The target is an RNA-binding protein from Paracoccus, or possibly one domain of it. Its site combines a partly hydrophobic helical face, loops rich in arginine and lysine, and a C-terminal stretch where aspartates flank a proline and a phenylalanine.

Target sequence: MESVRLDVFLWAARFFKTRSLSRQMIESGRIRIDGQTVKPARAVRPGVVLSLRQGRNRRRIEVLALSDTRGPASIAQTLYRDLDPPQPIDPFGDDLD

The starting design is a two-helix minibinder of 63 residues: MELLDIDFEKMSDEELDKYSSRIFKLKDLAKYGIGGLSDEEIAEIKEQFYRFIDYVDKYDKEQ

The predicted pose of the binder on its target:
Amino acid sequence: MESVRLDVFLWAARFFKTRSLSRQMIESGRIRIDGQTVKPARAVRPGVVLSLRQGRNRRRIEVLALSDTRGPASIAQTLYRDLDPPQPIDPFGDDLD
Amino acid sequence: MELLDIDFEKMSDEELDKYSSRIFKLKDLAKYGIGGLSDEEIAEIKEQFYRFIDYVDKYDKEQ
């Protein structure tokens, strides 16, 4: 597997409970790559850096490995690493820059 | 519509997905001042949106 859809990756890595939620979060502009919003079908590869709003925090993560299935949290956590401490945000407020 | 006692843990994934679609649409209406919403209606949508976001985040972290 050389790439996976962004919506599948976020679900498999347990950022969002369902693929539909994952897609909706992407479509709402809460996920960015290189400062730009992206489509749910965006191909993701190891090394890609995501900026995402999750809950009441903004996170920057690096993709370390790919999965198209949703395993337990211990496996999901191996798929990425956080690059920075989470930054508090207002989830209702303005979208990312 | 009953504002306070939504129990997300009792929702099926399909019900949650439908609620998610509705609350994101309502959030956009409230954020951009569309649809003639009162200040109180906007505040209620904001509160429901926060409760939804908190639930989604908490659920995925409790594995």
């Amino acid at each position: 597997m050389e790439s996976v859809r962004l919506d599948v990756f976020l679900w498999a890595a347990r950022f969002f409970k369902t693929r539909s939620l994952s897609r909706q979060m992407i479509e709402s502009g809460r996920i960015r790559i290189d400062g730009q919003t992206v489509k749910p079908a965006r191909a993701v590869r190891p090394g890609v850096v995501l900026s995402l709003r999750q809950g009441r925090n903004r996170r920057r993560i690096e993709v370390l490995a790919l999965s198209d299935t949703r395993g337990p949290a211990s496996i999901a956590q191996t798929l990425y690493r956080d690059l920075d401490p989470p930054q508090p945000i207002d989830p209702f407020g303005d979208d990312l820059d | 519509m009953e504002l306070l006692d939504i129990d997300f843990e009792k929702m099926s994934d399909e019900e949650l997905d439908k609620y998610s679609s509705r609350i994101f649409k309502l959030k956009d209406l409230a954020k951009y001042g569309i649809g003639g919403l009162s200040d109180e209606e906007i505040a209620e949508i904001k509160e429901q949106f926060y409760r939804f976001i908190d639930y989604v985040d908490k659920y995925d972290k409790e594995q």

All structures here are computed, and every effect on binding is a prediction drawn from them, not a measurement.

Predicted affinity following D57A increases relative to the starting design, making this variant the current lead. On binder helix 2, Asp57 lies against target Gly55 with no salt bridge, while alanine rests on target Gln54. The swap plausibly spares the cost of stripping water from an unpaired carboxylate.

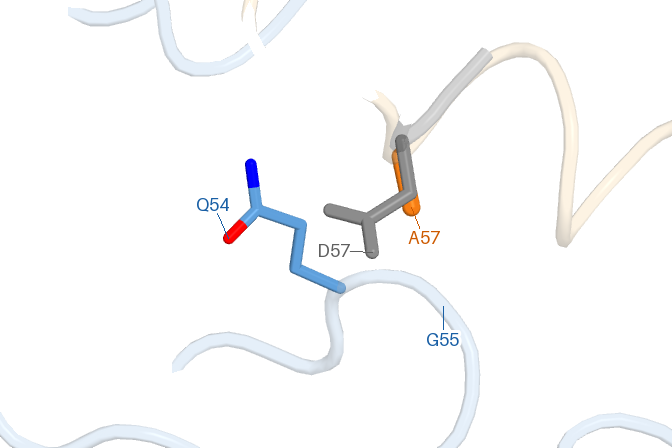
D57A beside target Gln54 and Gly55, with the old side chain gray, the new one orange and target residues blue. Each close-up shows one of several predicted models, with close polar atoms joined by dashes; only those that persist from model to model count as bonds in the text.

With E2D+K61A in place, predicted binding stays about level, and the current lead is unchanged. Neither binder position, one in the N-terminal loop and one in helix 2, has a lasting target contact before or after.

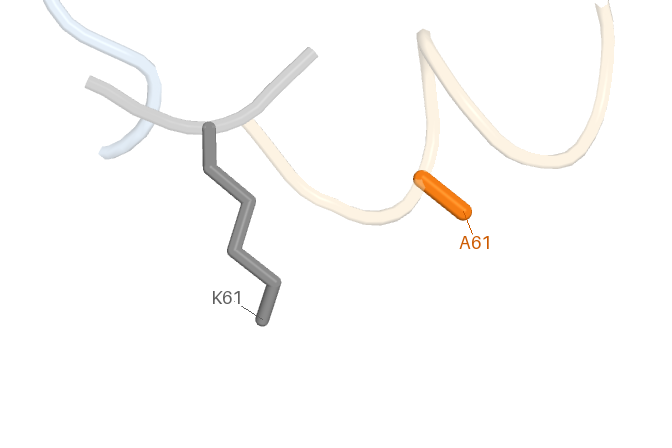
K61A, with the old binder laid onto the new pose and no target residue near enough to draw.

The binder bearing S21M+K31N+F52W+A57L is predicted to engage the target less tightly than the current lead does, and is dropped. On helix 1, binder Lys31 trades a salt bridge with target Asp94 for asparagine's hydrogen bond to the target Phe92 backbone. The larger binder residues add little: Met21 and Leu57 only graze the surface, and Trp52 meets target Leu21 as phenylalanine does. The lost charge pair may contribute.

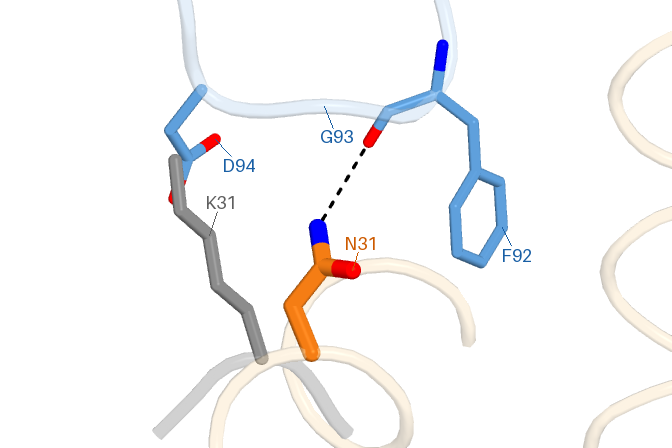
K31N beside target Phe92, Gly93 and Asp94.

Computed affinity following S21P+A57L+D60E+E62D decreases sharply against the current lead. The variant has no reliable placement, so its contacts cannot be read. Proline may distort binder helix 1 just where the Ser21 backbone hydrogen-bonds to target Gln24, though the other swaps could share the blame.

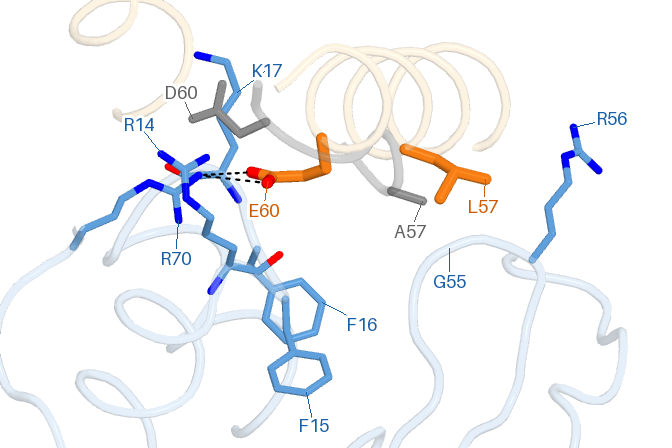
D60E and A57L among target Arg14, Phe15, Gly55 and Arg70.

With E2D+F24L+D60A+K61A in place, predicted binding rises greatly, and all four swaps enter the current lead. On helix 1, binder Phe24 spans target Gln24, Met25 and Ser28, whereas leucine keeps only Gln24. On helix 2, binder Asp60 gives up salt bridges to target Arg14 and Arg70, leaving an alanine that brushes the surface. Binder Phe52 also gains target Met25. Since E2D+K61A is neutral by itself, the gain probably comes from position 24, 60 or both, where smaller side chains may let the helices seat better.

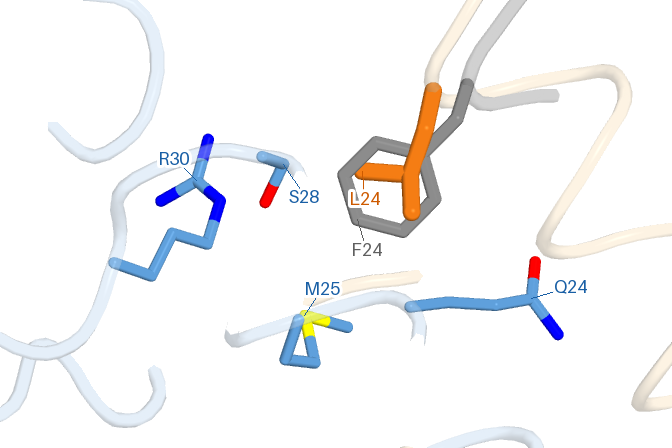
F24L beside target Gln24, Met25, Ser28 and Arg30.

The binder bearing S20K+K27Y is expected to hold the target far less tightly than the current lead does, and no dependable complex emerges. In the lead's helix 1, Ser20 hydrogen-bonds to target Gln24, and Lys27 leans on target Phe92 near the like-charged Arg30. A long lysine may not fit the serine's space, but neither swap is tested alone.

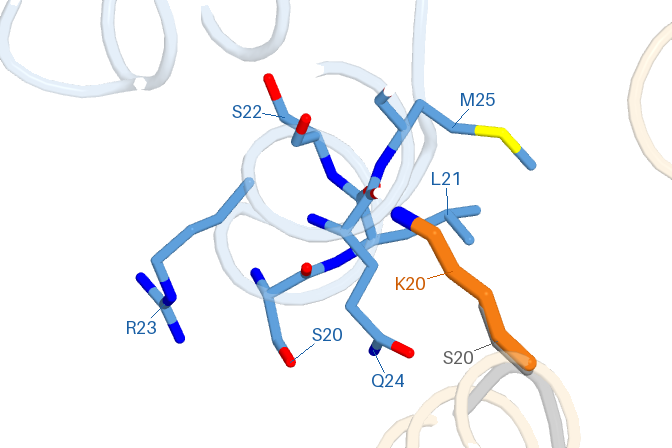
S20K, laid onto the earlier design's pose, beside target Ser20 through Met25.

Modelled affinity following L24F+K31Y+V56I+A57D decreases steeply, so the current lead stands. Binder Tyr31 lies along target Phe92 to Asp94 without lysine's salt bridge, and binder position 56 leaves target Phe16 to skim Leu21 and Met25. The variant also restores Phe24 and returns Asp57 to target Gly55, undoing a swap that helps on its own.

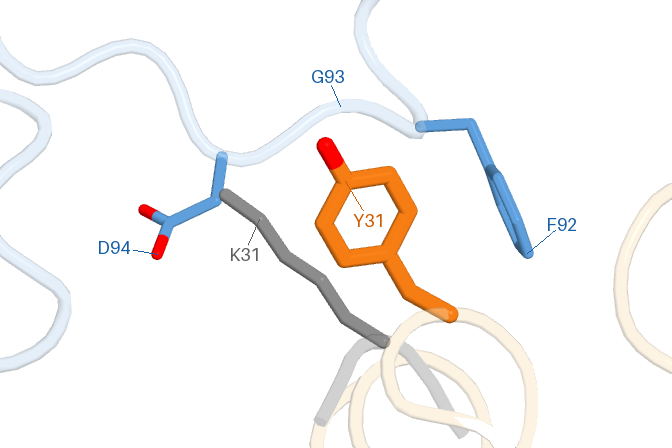
K31Y beside target Phe92, Gly93 and Asp94.

With I53E+D54E in place, predicted binding rises, and this helix 2 pair is carried forward. Binder Glu53 keeps isoleucine's contact with target Pro91, leaves Gly55 and adds a salt bridge to Arg30. Binder Glu54 preserves the bridge to target Arg56. The new charge pair is a plausible source of the gain, although binder Lys31 loses its own with target Asp94.

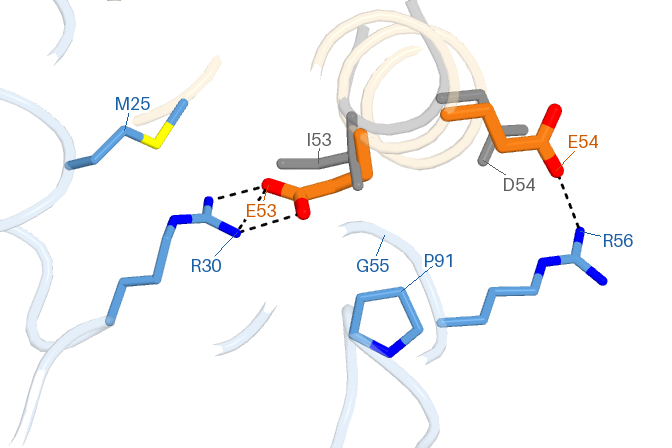
I53E and D54E among target Arg30, Gly55, Arg56 and Pro91.

The binder bearing F52E is predicted to engage far less tightly than the current lead does. Binder Phe52 rests on target Met25, while the glutamate variant finds no convincing position on the target. This single swap suggests that the hydrophobic face is a poor place to exchange a ring for a charge.

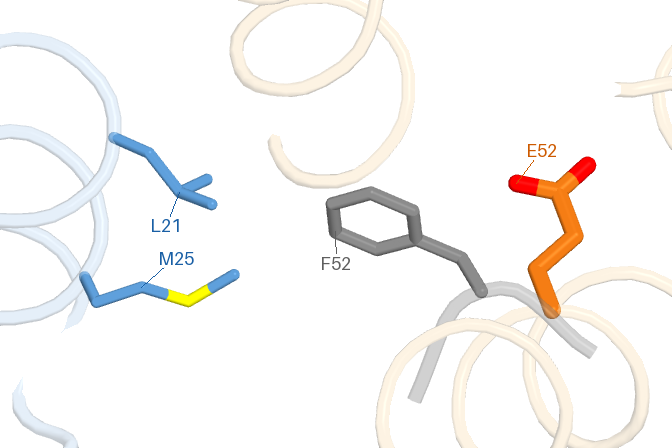
F52E, laid onto the earlier design's pose, beside target Leu21 and Met25.

Computed affinity following F49Y is roughly maintained, and the current lead keeps phenylalanine. On helix 2, binder Phe49 covers target Pro91 and Phe92. Tyrosine retains Phe92, reaches target Leu96 and hydrogen-bonds to target Arg53, which also pairs with binder Glu53. The added polar contacts bring no clear benefit, perhaps because they only replace bonds to water.

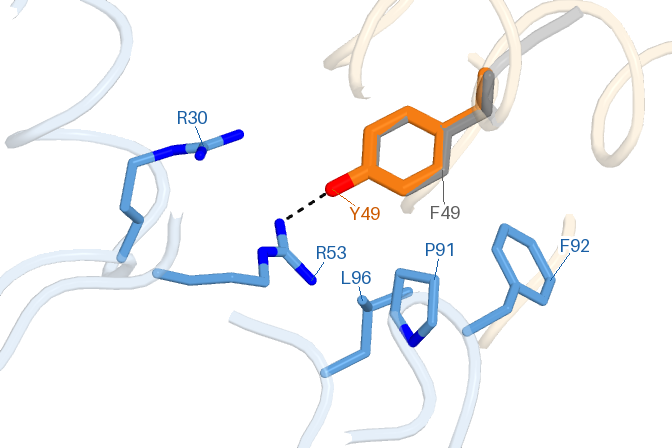
F49Y among target Arg53, Pro91, Phe92 and Leu96.

With Y50K+E53I+E54D+A60D in place, predicted binding falls far below that of the current lead. Binder Tyr50 hydrogen-bonds to target Asp90 and lies against Pro91 and Phe92, whereas lysine hardly reaches the target. The bridge to target Arg30 also goes, and binder position 60 exchanges packing against target Phe15 for a backbone hydrogen bond with Arg14. Losing the tyrosine probably matters, but the accompanying reversions obscure its share.

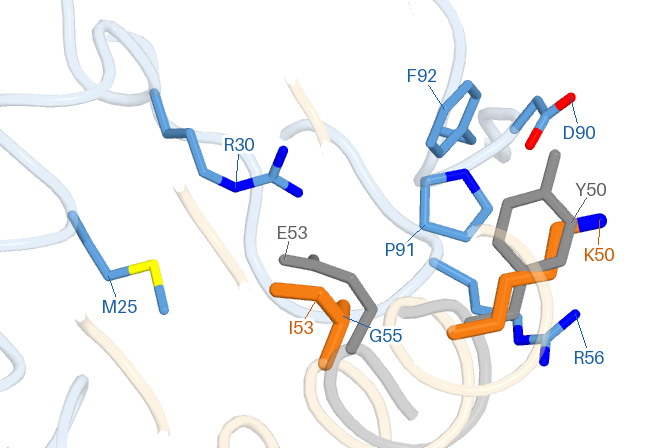
E53I and Y50K among target Arg30, Asp90, Pro91 and Phe92.

The binder bearing D13L+V56I+A57S+Y59D is modelled as binding much less tightly than the current lead does. Target Lys17 loses its salt bridge with binder Asp13 and its packing with binder Leu16 and Tyr59, though the new Leu13 touches it. Binder Asp59 pairs with target Arg14 and Arg70, Ile56 gains hydrophobic contacts, and Ser57 stays on target Gln54. These gains may fail to offset the disruption around Lys17.

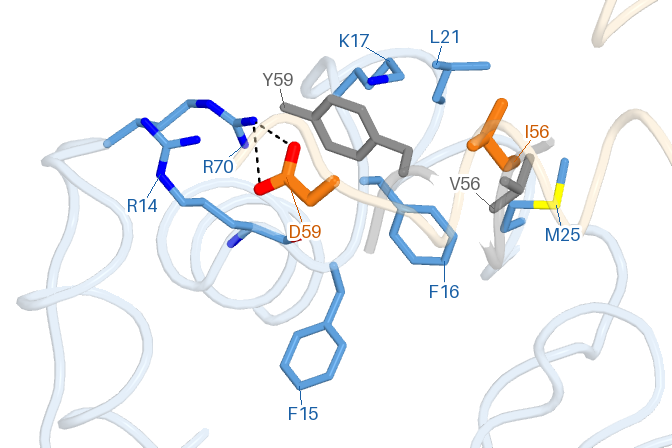
Y59D and V56I among target Arg14, Phe16, Lys17, Leu21 and Arg70.

Predicted affinity following K46Y+E53Y+V56I+Y59E decreases heavily from the current lead, with no trustworthy bound arrangement to inspect. The replaced helix 2 residues contact target Phe92, Arg30, Phe16 and Lys17, respectively, so much of the interface is altered at once and no single cause stands out.

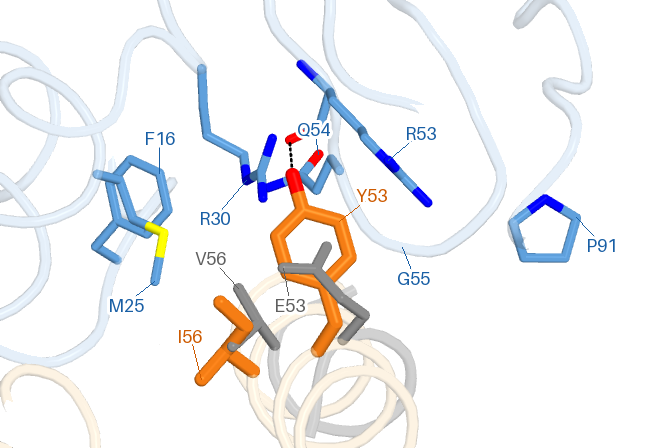
E53Y and V56I among target Phe16, Met25, Arg30 and Pro91.

With M11L+S21A+E53M+V56L in place, computed binding rises, and the variant becomes the current lead. Binder Met53 gives up the bridge to target Arg30 and lies against Met25 and Pro91, while binder position 56 moves from target Phe16 to Leu21 and Met25. Binder Ala21 keeps the backbone bond to target Gln24, binder Leu11 makes no lasting contact, and binder Lys31 regains target Asp94. Better coverage of the hydrophobic face may outweigh the lost charge pair, though no swap is isolated.

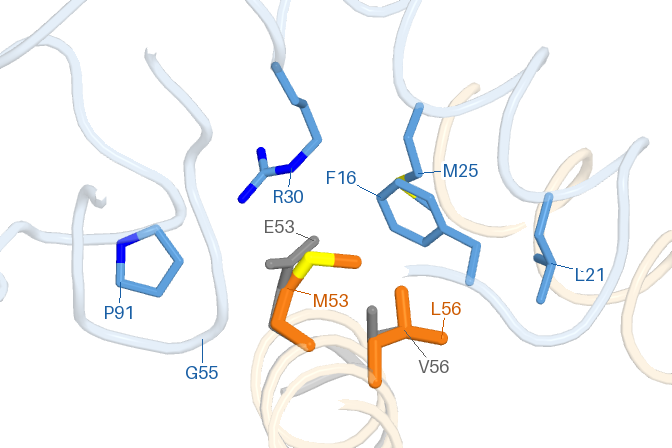
E53M and V56L among target Phe16, Leu21, Met25, Arg30 and Pro91.

The binder bearing L24M is expected to engage about as tightly as the current lead does, and leucine stays. Binder Leu24 touches target Gln24, Met25 and Ser28, while methionine meets only Met25. Either medium-sized nonpolar side chain seems adequate here.

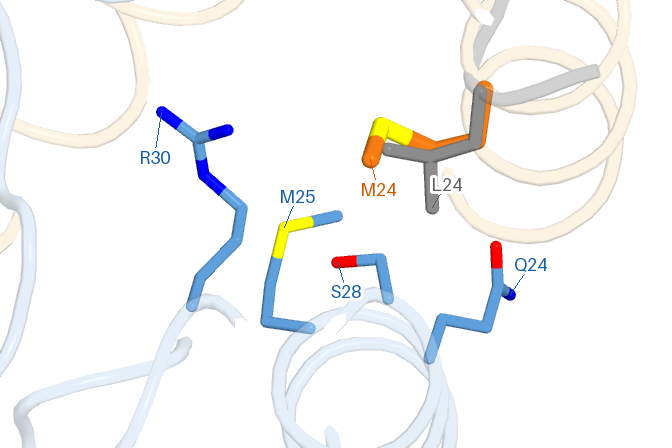
L24M beside target Gln24, Met25, Ser28 and Arg30.

Modelled affinity following D17H+A21S+A30V+E54W decreases greatly against the current lead, and the variant cannot be placed with confidence. In the lead, binder Asp17 hydrogen-bonds to target Thr18, and binder Glu54 pairs with target Arg56. Removing both acids may be costly, though the swaps near target Gln24 and Phe92 could also matter.

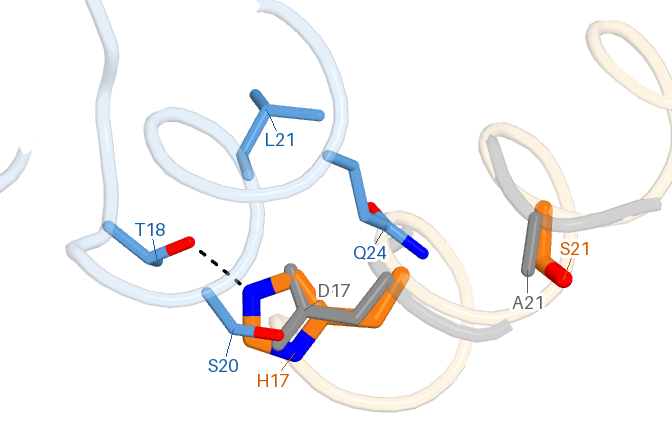
D17H and A21S among target Thr18, Ser20, Leu21 and Gln24.

The best design overall carries E2D+M11L+S21A+F24L+I53M+D54E+V56L+D57A+D60A+K61A. It is predicted to bind far better than the starting design, with a confidently modelled interface.

Final sequence: MDLLDIDFEKLSDEELDKYSARILKLKDLAKYGIGGLSDEEIAEIKEQFYRFMEYLAKYAAEQ

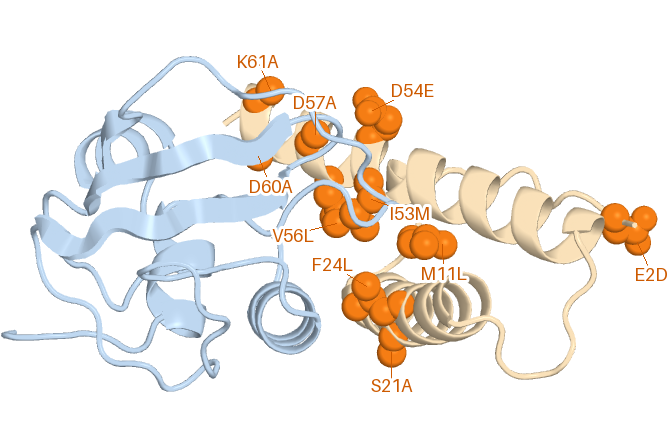
The whole final complex, with the target pale blue, the binder pale orange and side chains that differ from the start as orange spheres.

The predictions favor a nonpolar center over target Leu21 and Met25, supplied by binder Leu24, Phe52, Met53 and Leu56, with methionine also acceptable at 24. Beside it, binder Phe49 and Tyr50 set aromatic rings against target Pro91 and Phe92. Small, uncharged residues are favored at binder position 57 and, less certainly, 60.

Around this center, the favored design pairs binder Asp13, Lys31 and Glu54 with target Lys17, Asp94 and Arg56, respectively. It also keeps hydrogen bonds from binder Asp17, Ser20 and Tyr59 to target Thr18, Gln24 and Arg70, although support for these polar contacts comes only from combined swaps. The clearest things to avoid are glutamate at binder position 52 and aspartate at 57, while proline at 21 and lysine at 20 or 50 are suspect. Despite the site's many basic residues, extra salt bridges do not reliably improve predicted binding, and well-fitted nonpolar side chains can serve better.